A loop proline, its nonpolar ring right next to an aspartate and a glutamate, marks this site on the MaoC-like domain-containing protein of Diplodia seriata. The binder is a 117-residue nanobody. All structures and outcomes here come from computation, with no laboratory measurement behind them.

Target sequence: MFDIRPKHPPDFTHTLVPTPSLLFRYSALTFNAHAIHLDPHYCRTVEGHRNLLFHGPLSFSLLATLLQNNLPPGRRIAQLEYRNLAPLYCDEPVKLCGRKADTSPSNGKSGGKGDKYEVWAETPEGGLAVKGTAYVIAA

Starting nanobody: QVQLAESGGGLVQPGGSLRLSCSASGGLDGITYIGWYRQAPGKQRELVASILLSNGDPTNYADSVKGRFTISRDNVEKRVYLEMNNLKPEDTAVYYCNAYRRGTEYWGQGTQVTVSS

Here is the predicted structure of the unmutated complex.
Amino acid sequence: MFDIRPKHPPDFTHTLVPTPSLLFRYSALTFNAHAIHLDPHYCRTVEGHRNLLFHGPLSFSLLATLLQNNLPPGRRIAQLEYRNLAPLYCDEPVKLCGRKADTSPSNGKSGGKGDKYEVWAETPEGGLAVKGTAYVIAA
Amino acid sequence: QVQLAESGGGLVQPGGSLRLSCSASGGLDGITYIGWYRQAPGKQRELVASILLSNGDPTNYADSVKGRFTISRDNVEKRVYLEMNNLKPEDTAVYYCNAYRRGTEYWGQGTQVTVSS
């Protein structure tokens, strides 16, 4: 099994348990009716997943919210990039994590990226399901 | 609030069996996930097995216990069990029940399992 684990402890976290209604609403809002988010029988019998899959873009949105809620006053996210590494499942705990990486040195000119943060989501096994890099600047 | 209670731990010889039980005050109503975790001295807590209290009661197992451990729900007794067979010294740990009710996380106090000759 390719089970990648986080390299560093988080500075801040939030755990949620996604529900079928959350996934349905997100699928409706994004016009994404793929059965892996809506039909548990399809997930188990056709795809071999134990339950509904949590949407990658929703996990990204929640990580952005977690980060923004944990920034110093007067700071905002300028960039956030992410990759999906492993599935996250409905009805199971999803641990959202963030940490301030290094102070992102810039040359002091426009075009500097800002302070670097890392965000990620963990499976109940502690594995890395989503990994992201964010840059934070003055609002 | 919810109180989780584990039972069934103890000392057993290698190759032996134990059955752990997790109960919640007020029963299983509103609980959608129960996970069994374990922590050996000096190690991080790790997921052993989990069950979703939903259609079909889907289960998940750590690779190290797959084929030896079984998690199940008893709706009559309103409990979740972890049946542990062919126990090995590496299974020695404190075992914890974890549950979520209406989005809130709960942990039991843990039960010791020791596998020793």

Residues are numbered sequentially along each chain, without an antibody numbering scheme. At the start, the nanobody's Tyr33 in CDR1 rests on that proline, the target's Pro93, and on Glu92. In CDR2, Leu52 lies against the target's Asn51, Asp91 and Glu92, and Pro58 against its Arg50. Tyr100 in CDR3 covers the target's Thr15, Val17 and Pro93. From the framework, Leu47 meets the target's Pro124 and Glu125, while Asn60 touches its Arg50 and hydrogen bonds to Glu125.

The first candidate has arginine in place of Tyr33, asparagine in place of Leu52 and tryptophan in place of Tyr100. These mutations probably leave the nanobody binding far less tightly. The original side chains all lie along the target's Asp91 to Pro93 stretch, and the variant has no reliable pose. Which change is responsible is unknown, and the starting design stays.

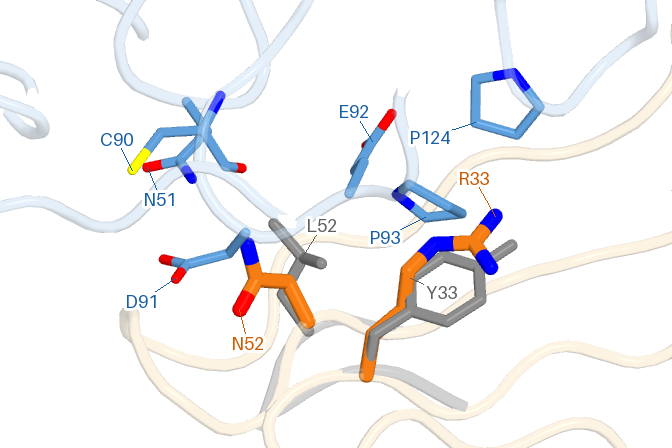
Asparagine in place of Leu52 and arginine in place of Tyr33, overlaid on the earlier pose near the target's Asn51 and Asp91 to Pro93, with old side chains gray, new ones orange and target residues blue. The close-ups each come from a single predicted structure, whose polar contacts are dashed; the text goes by what most predictions agree on, which may be fewer bonds.

With aspartate in place of Arg102 in CDR3, the nanobody is predicted to bind better. Neither side chain touches the target consistently, so contacts do not explain the gain, though the charge reversal might affect the loop's shape or longer-range electrostatics. This becomes the best design so far.

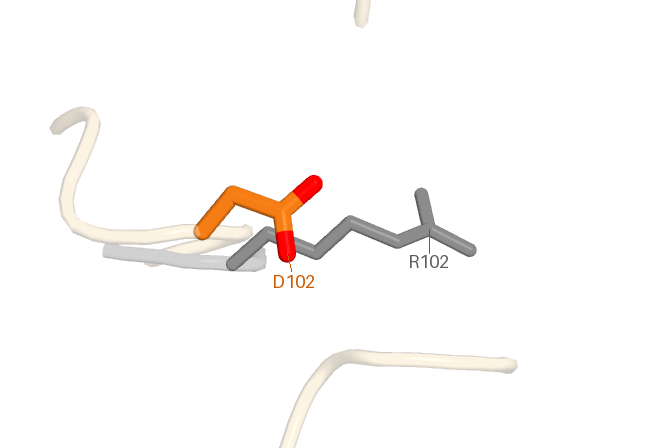
Aspartate in place of Arg102, with no target residue near enough to draw.

Valine in place of Thr32, phenylalanine in place of Tyr33 and threonine in place of Leu52 together make the nanobody stickier toward the target in the model. Val32 settles against the target's Asp91, which threonine only grazed, and Phe33 keeps the ring contact with Glu92 and Pro93. The smaller Thr52 gives up the target's Asn51 and Glu92 but retains Asp91. Two framework hydrogen bonds appear, from Tyr37 to the backbone of the target's Pro124 and from Asn60 to its Arg50, suggesting a closer overall fit. No single mutation can be credited, and all three are carried forward.

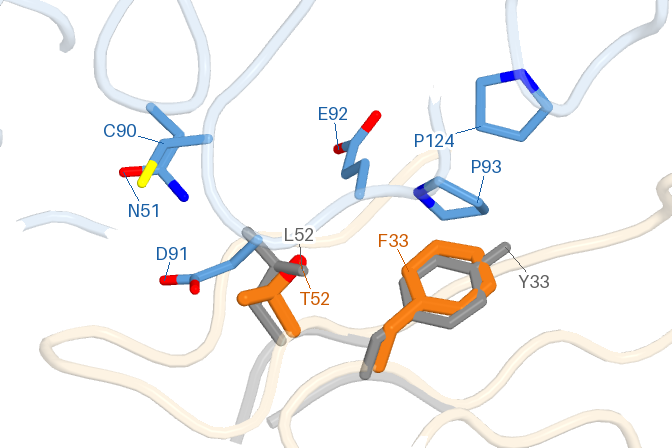
Phenylalanine in place of Tyr33 and threonine in place of Leu52, by the target's Asn51, Asp91, Glu92 and Pro93.

For the candidate with phenylalanine in place of Tyr100, the computed interface binds worse. The ring still covers the target's Thr15, Val17 and Pro93, and the nanobody's Ser54 even gains a hydrogen bond to the target's Asp91. Only a hydroxyl is removed, and the contacts do not show why that matters. Tyr100 stays.

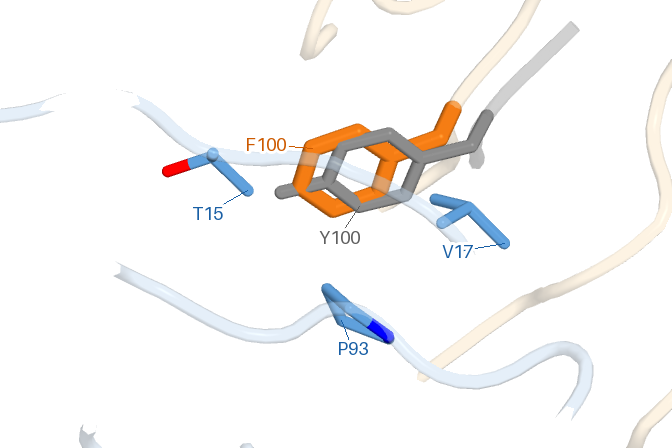
Phenylalanine in place of Tyr100, beside the target's Thr15, Val17 and Pro93.

With leucine in place of Thr52, the complex is expected to form far less readily. Threonine sits against the target's Asp91, whereas the leucine variant cannot be placed with confidence. Leucine was accommodated in the starting design, so its bulk may be a problem only alongside the mutations adopted since. Thr52 is retained.

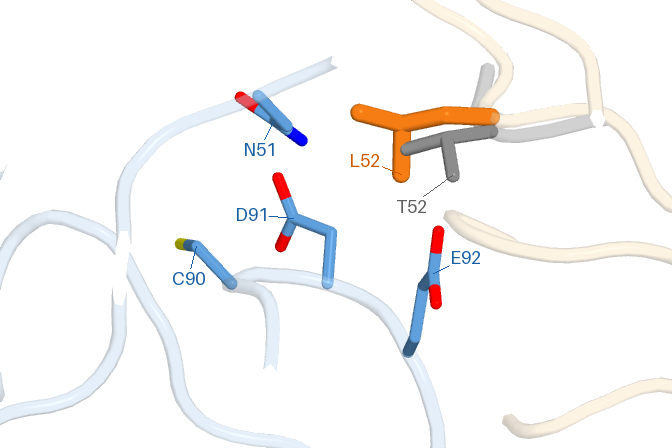
Leucine in place of Thr52, overlaid on the earlier pose near the target's Asn51, Asp91 and Glu92.

According to the prediction, arginine in place of Asn55 in CDR2 gives worse binding than the best design so far. Asparagine brushes the target's Arg44, and arginine brushes both Arg44 and Pro40 without settling on either. Bringing two positive charges together may be the cost. The mutation is dropped.

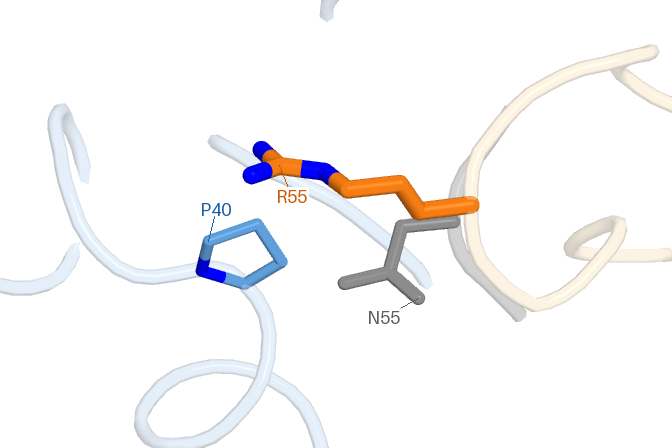
Arginine in place of Asn55, near the target's Pro40.

Asparagine in place of Tyr100 probably leaves the nanobody binding much less tightly. The shorter side chain still reaches the target's Val17 and Pro93 but loses Thr15. A small polar amide seems a poor substitute for a broad ring on this largely nonpolar patch, and the tyrosine remains.

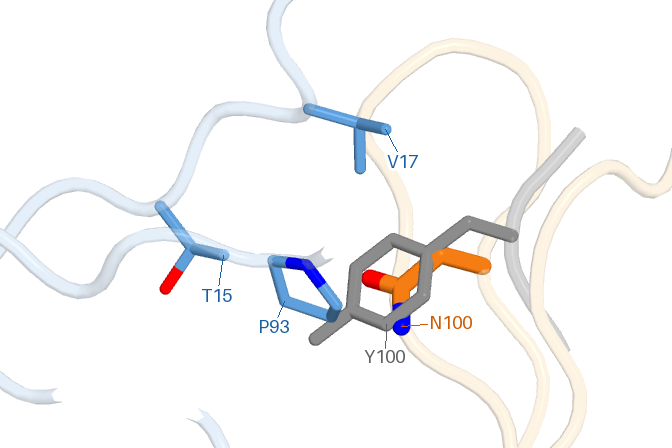
Asparagine in place of Tyr100, with the target's Thr15, Val17 and Pro93.

The candidate with tryptophan in place of Phe33 shows no real gain or loss in predicted binding. The larger ring keeps the target's Glu92 and Pro93 and extends to Asp91 and Pro124. There appears to be room for it, but the added contact brings no clear benefit, so Phe33 stays.

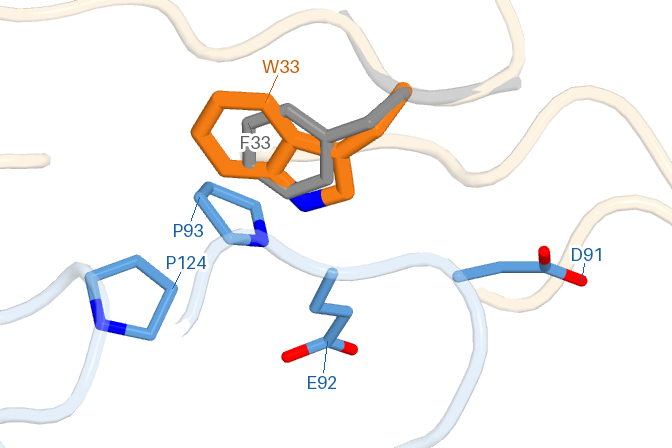
Tryptophan in place of Phe33, among the target's Asp91, Glu92, Pro93 and Pro124.

Arginine in place of Tyr100 renders the modelled nanobody far less sticky. The ring that covered the target's Thr15, Val17 and Pro93 is gone, and no dependable pose emerges. A flexible, charged side chain presumably suits that uncharged surface poorly. The best design so far is unchanged.

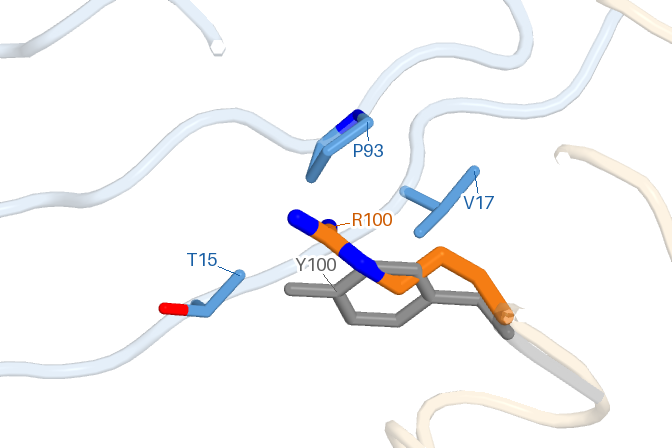
Arginine in place of Tyr100, overlaid on the earlier pose by the target's Thr15, Val17 and Pro93.

With proline in place of Thr52, glycine in place of Ser54 and isoleucine in place of Tyr100, the interface is predicted to bind far worse. Thr52 and, more faintly, Ser54 had touched the target's Asp91, and the variant's position is now uncertain. Proline and glycine could reshape CDR2 while isoleucine removes the CDR3 ring, but these effects cannot be separated. None is kept.

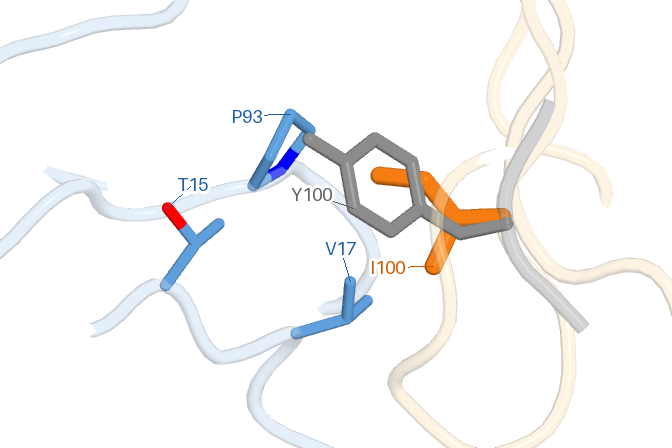
Isoleucine in place of Tyr100, overlaid on the earlier pose by the target's Thr15, Val17 and Pro93.

Given tryptophan in place of Phe33, arginine in place of Asn55 and glycine in place of Pro58, the complex is expected to form less readily. Trp33 again spreads to the target's Asp91 and Pro124, Arg55 merely grazes its Pro40, and Ser54 gains a hydrogen bond to its Asp91. Gly58 loses proline's contact with the target's Arg50 and Asn51, and the nanobody's Asn60 no longer hydrogen bonds to Arg50. Since Arg55 is unfavorable alone, the glycine's share of the loss is unclear. The candidate is set aside.

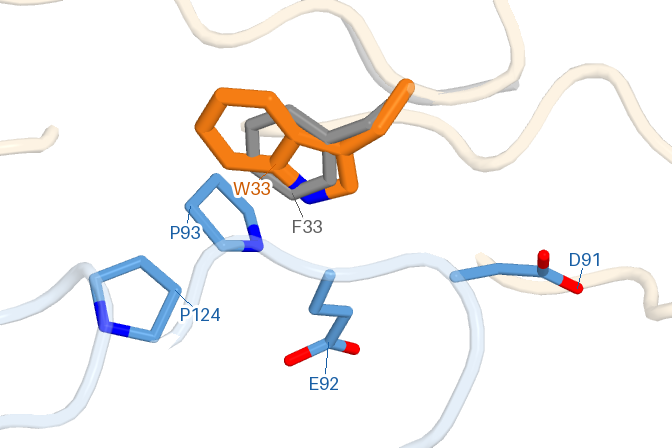
Tryptophan in place of Phe33, with the target's Asp91, Glu92, Pro93 and Pro124.

Valine in place of Ile34, phenylalanine in place of Tyr100 and aspartate in place of Gly103 give better predicted binding than the best design so far. Where glycine made no lasting contact, Asp103 in CDR3 lies against the target's Leu16 and hydrogen bonds to the backbone of Val17. Phe100 covers the same patch as tyrosine, Phe33 now reaches the target's Pro124, and position 34 in CDR1 stays off the interface. Phe100 alone was a loss, so the new aspartate contact is a plausible source of the gain, although Val34 could act indirectly. All three are carried forward.

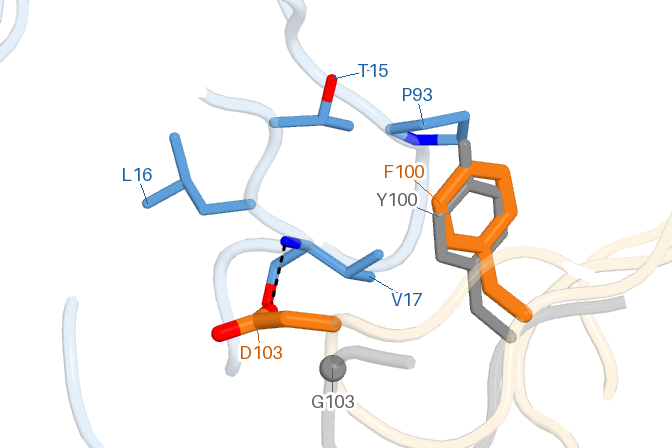
Phenylalanine in place of Tyr100 and aspartate in place of Gly103, along the target's Thr15, Leu16, Val17 and Pro93.

Leucine in place of Pro58, methionine in place of Phe100 and arginine in place of Asp103 probably leave binding far weaker. They alter the side chains facing the target's Arg50, Pro93 and Val17 all at once, and the model finds no convincing pose. Arginine cannot accept a backbone hydrogen bond as aspartate can, but that is only one possible cause. The mutations are discarded.

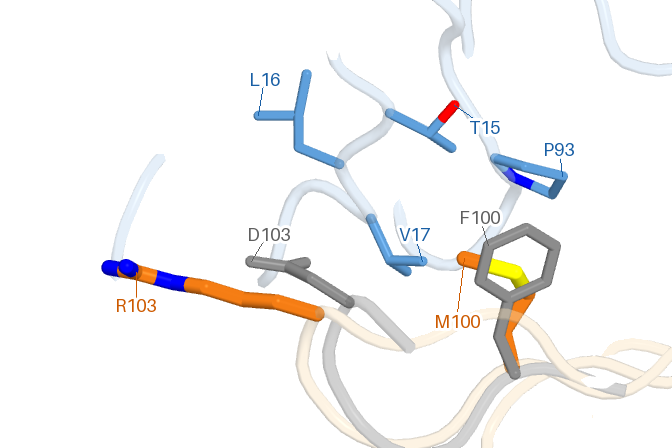
Methionine in place of Phe100 and arginine in place of Asp103, near the target's Thr15, Leu16, Val17 and Pro93.

The candidate with asparagine in place of Thr59 in CDR2 is predicted to bind about as well as before. Both small polar residues only skim the target's Arg50, consistent with a peripheral role. Thr59 stays.

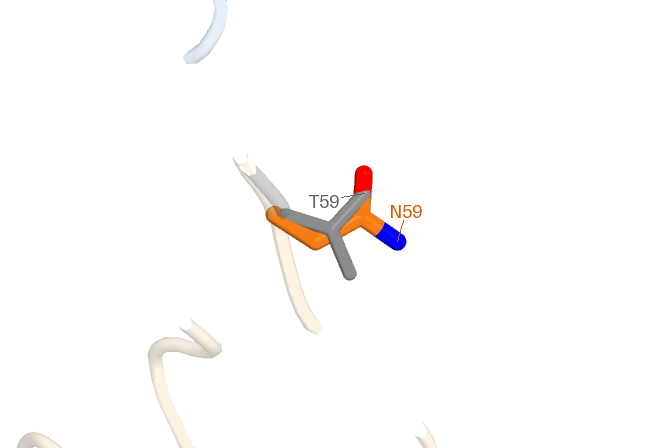
Asparagine in place of Thr59, with no target residue close enough to show.

Methionine in place of Phe33, valine in place of Thr59 and glutamate in place of Asp103 make the nanobody much less sticky in the model. With no trustworthy pose, the cause is open. Methionine removes the ring lying on the target's Glu92, Pro93 and Pro124, and glutamate may be too long for the bond to its Val17, while position 59 had little contact to lose. None is adopted.

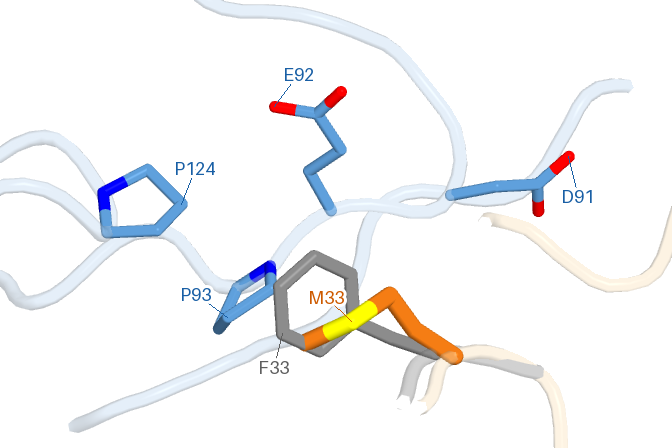
Methionine in place of Phe33, overlaid on the earlier pose near the target's Asp91, Glu92, Pro93 and Pro124.

For isoleucine in place of Pro58, leucine in place of Phe100 and threonine in place of Asp103, the computed interface binds far worse. The earlier contacts with the target's Arg50, Asn51 and the patch around Val17 give way to an uncertain pose. Keeping positions 58 and 100 hydrophobic is not enough in this combination, though the loss of Asp103 could also be responsible. The candidate is dropped.

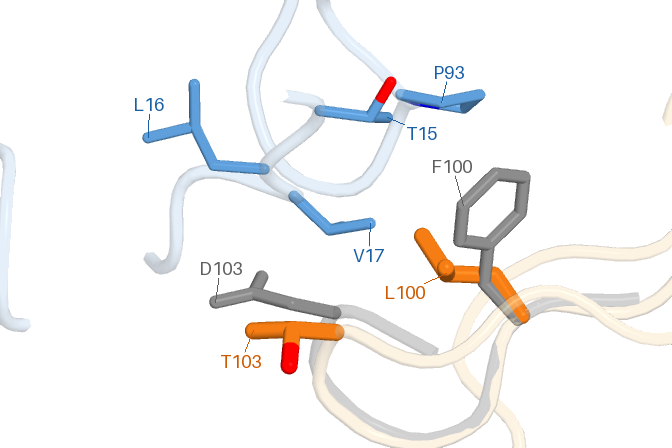
Leucine in place of Phe100 and threonine in place of Asp103, overlaid on the earlier pose by the target's Thr15, Leu16, Val17 and Pro93.

The best design overall carries the mutations Val32, Phe33, Val34, Thr52, Phe100, Asp102 and Asp103. It has a confidently modelled interface and is predicted to bind far better than the start.

Final nanobody: QVQLAESGGGLVQPGGSLRLSCSASGGLDGIVFVGWYRQAPGKQRELVASITLSNGDPTNYADSVKGRFTISRDNVEKRVYLEMNNLKPEDTAVYYCNAFRDDTEYWGQGTQVTVSS

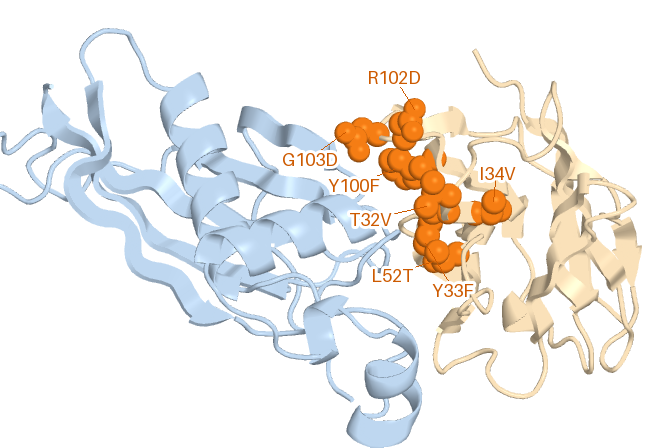
The final complex, with the target pale blue, the nanobody pale orange and side chains that differ from the start as orange spheres.

For this target, the predictions favor two aromatic rings around its Pro93. At nanobody position 33, phenylalanine suffices and tryptophan adds no clear benefit. At position 100, tyrosine or phenylalanine spans the target's Thr15, Val17 and Pro93, with tyrosine ahead in the direct comparison. Beside the target's Asp91, the preferred designs have compact side chains, Val32 and Thr52. They also have Asp103 bonded to the backbone of the target's Val17 and Pro58 against its Arg50 and Asn51, though neither was varied alone. The framework's Tyr37, Leu47 and Asn60 complete the interface at the target's Pro124, Glu125 and Arg50. Aspartate is favored over arginine at position 102, despite making no steady contact. The predictions argue against a small polar or positively charged residue at 100, arginine at 55 near the target's Arg44, and a return to leucine at 52 once the surrounding mutations are in place.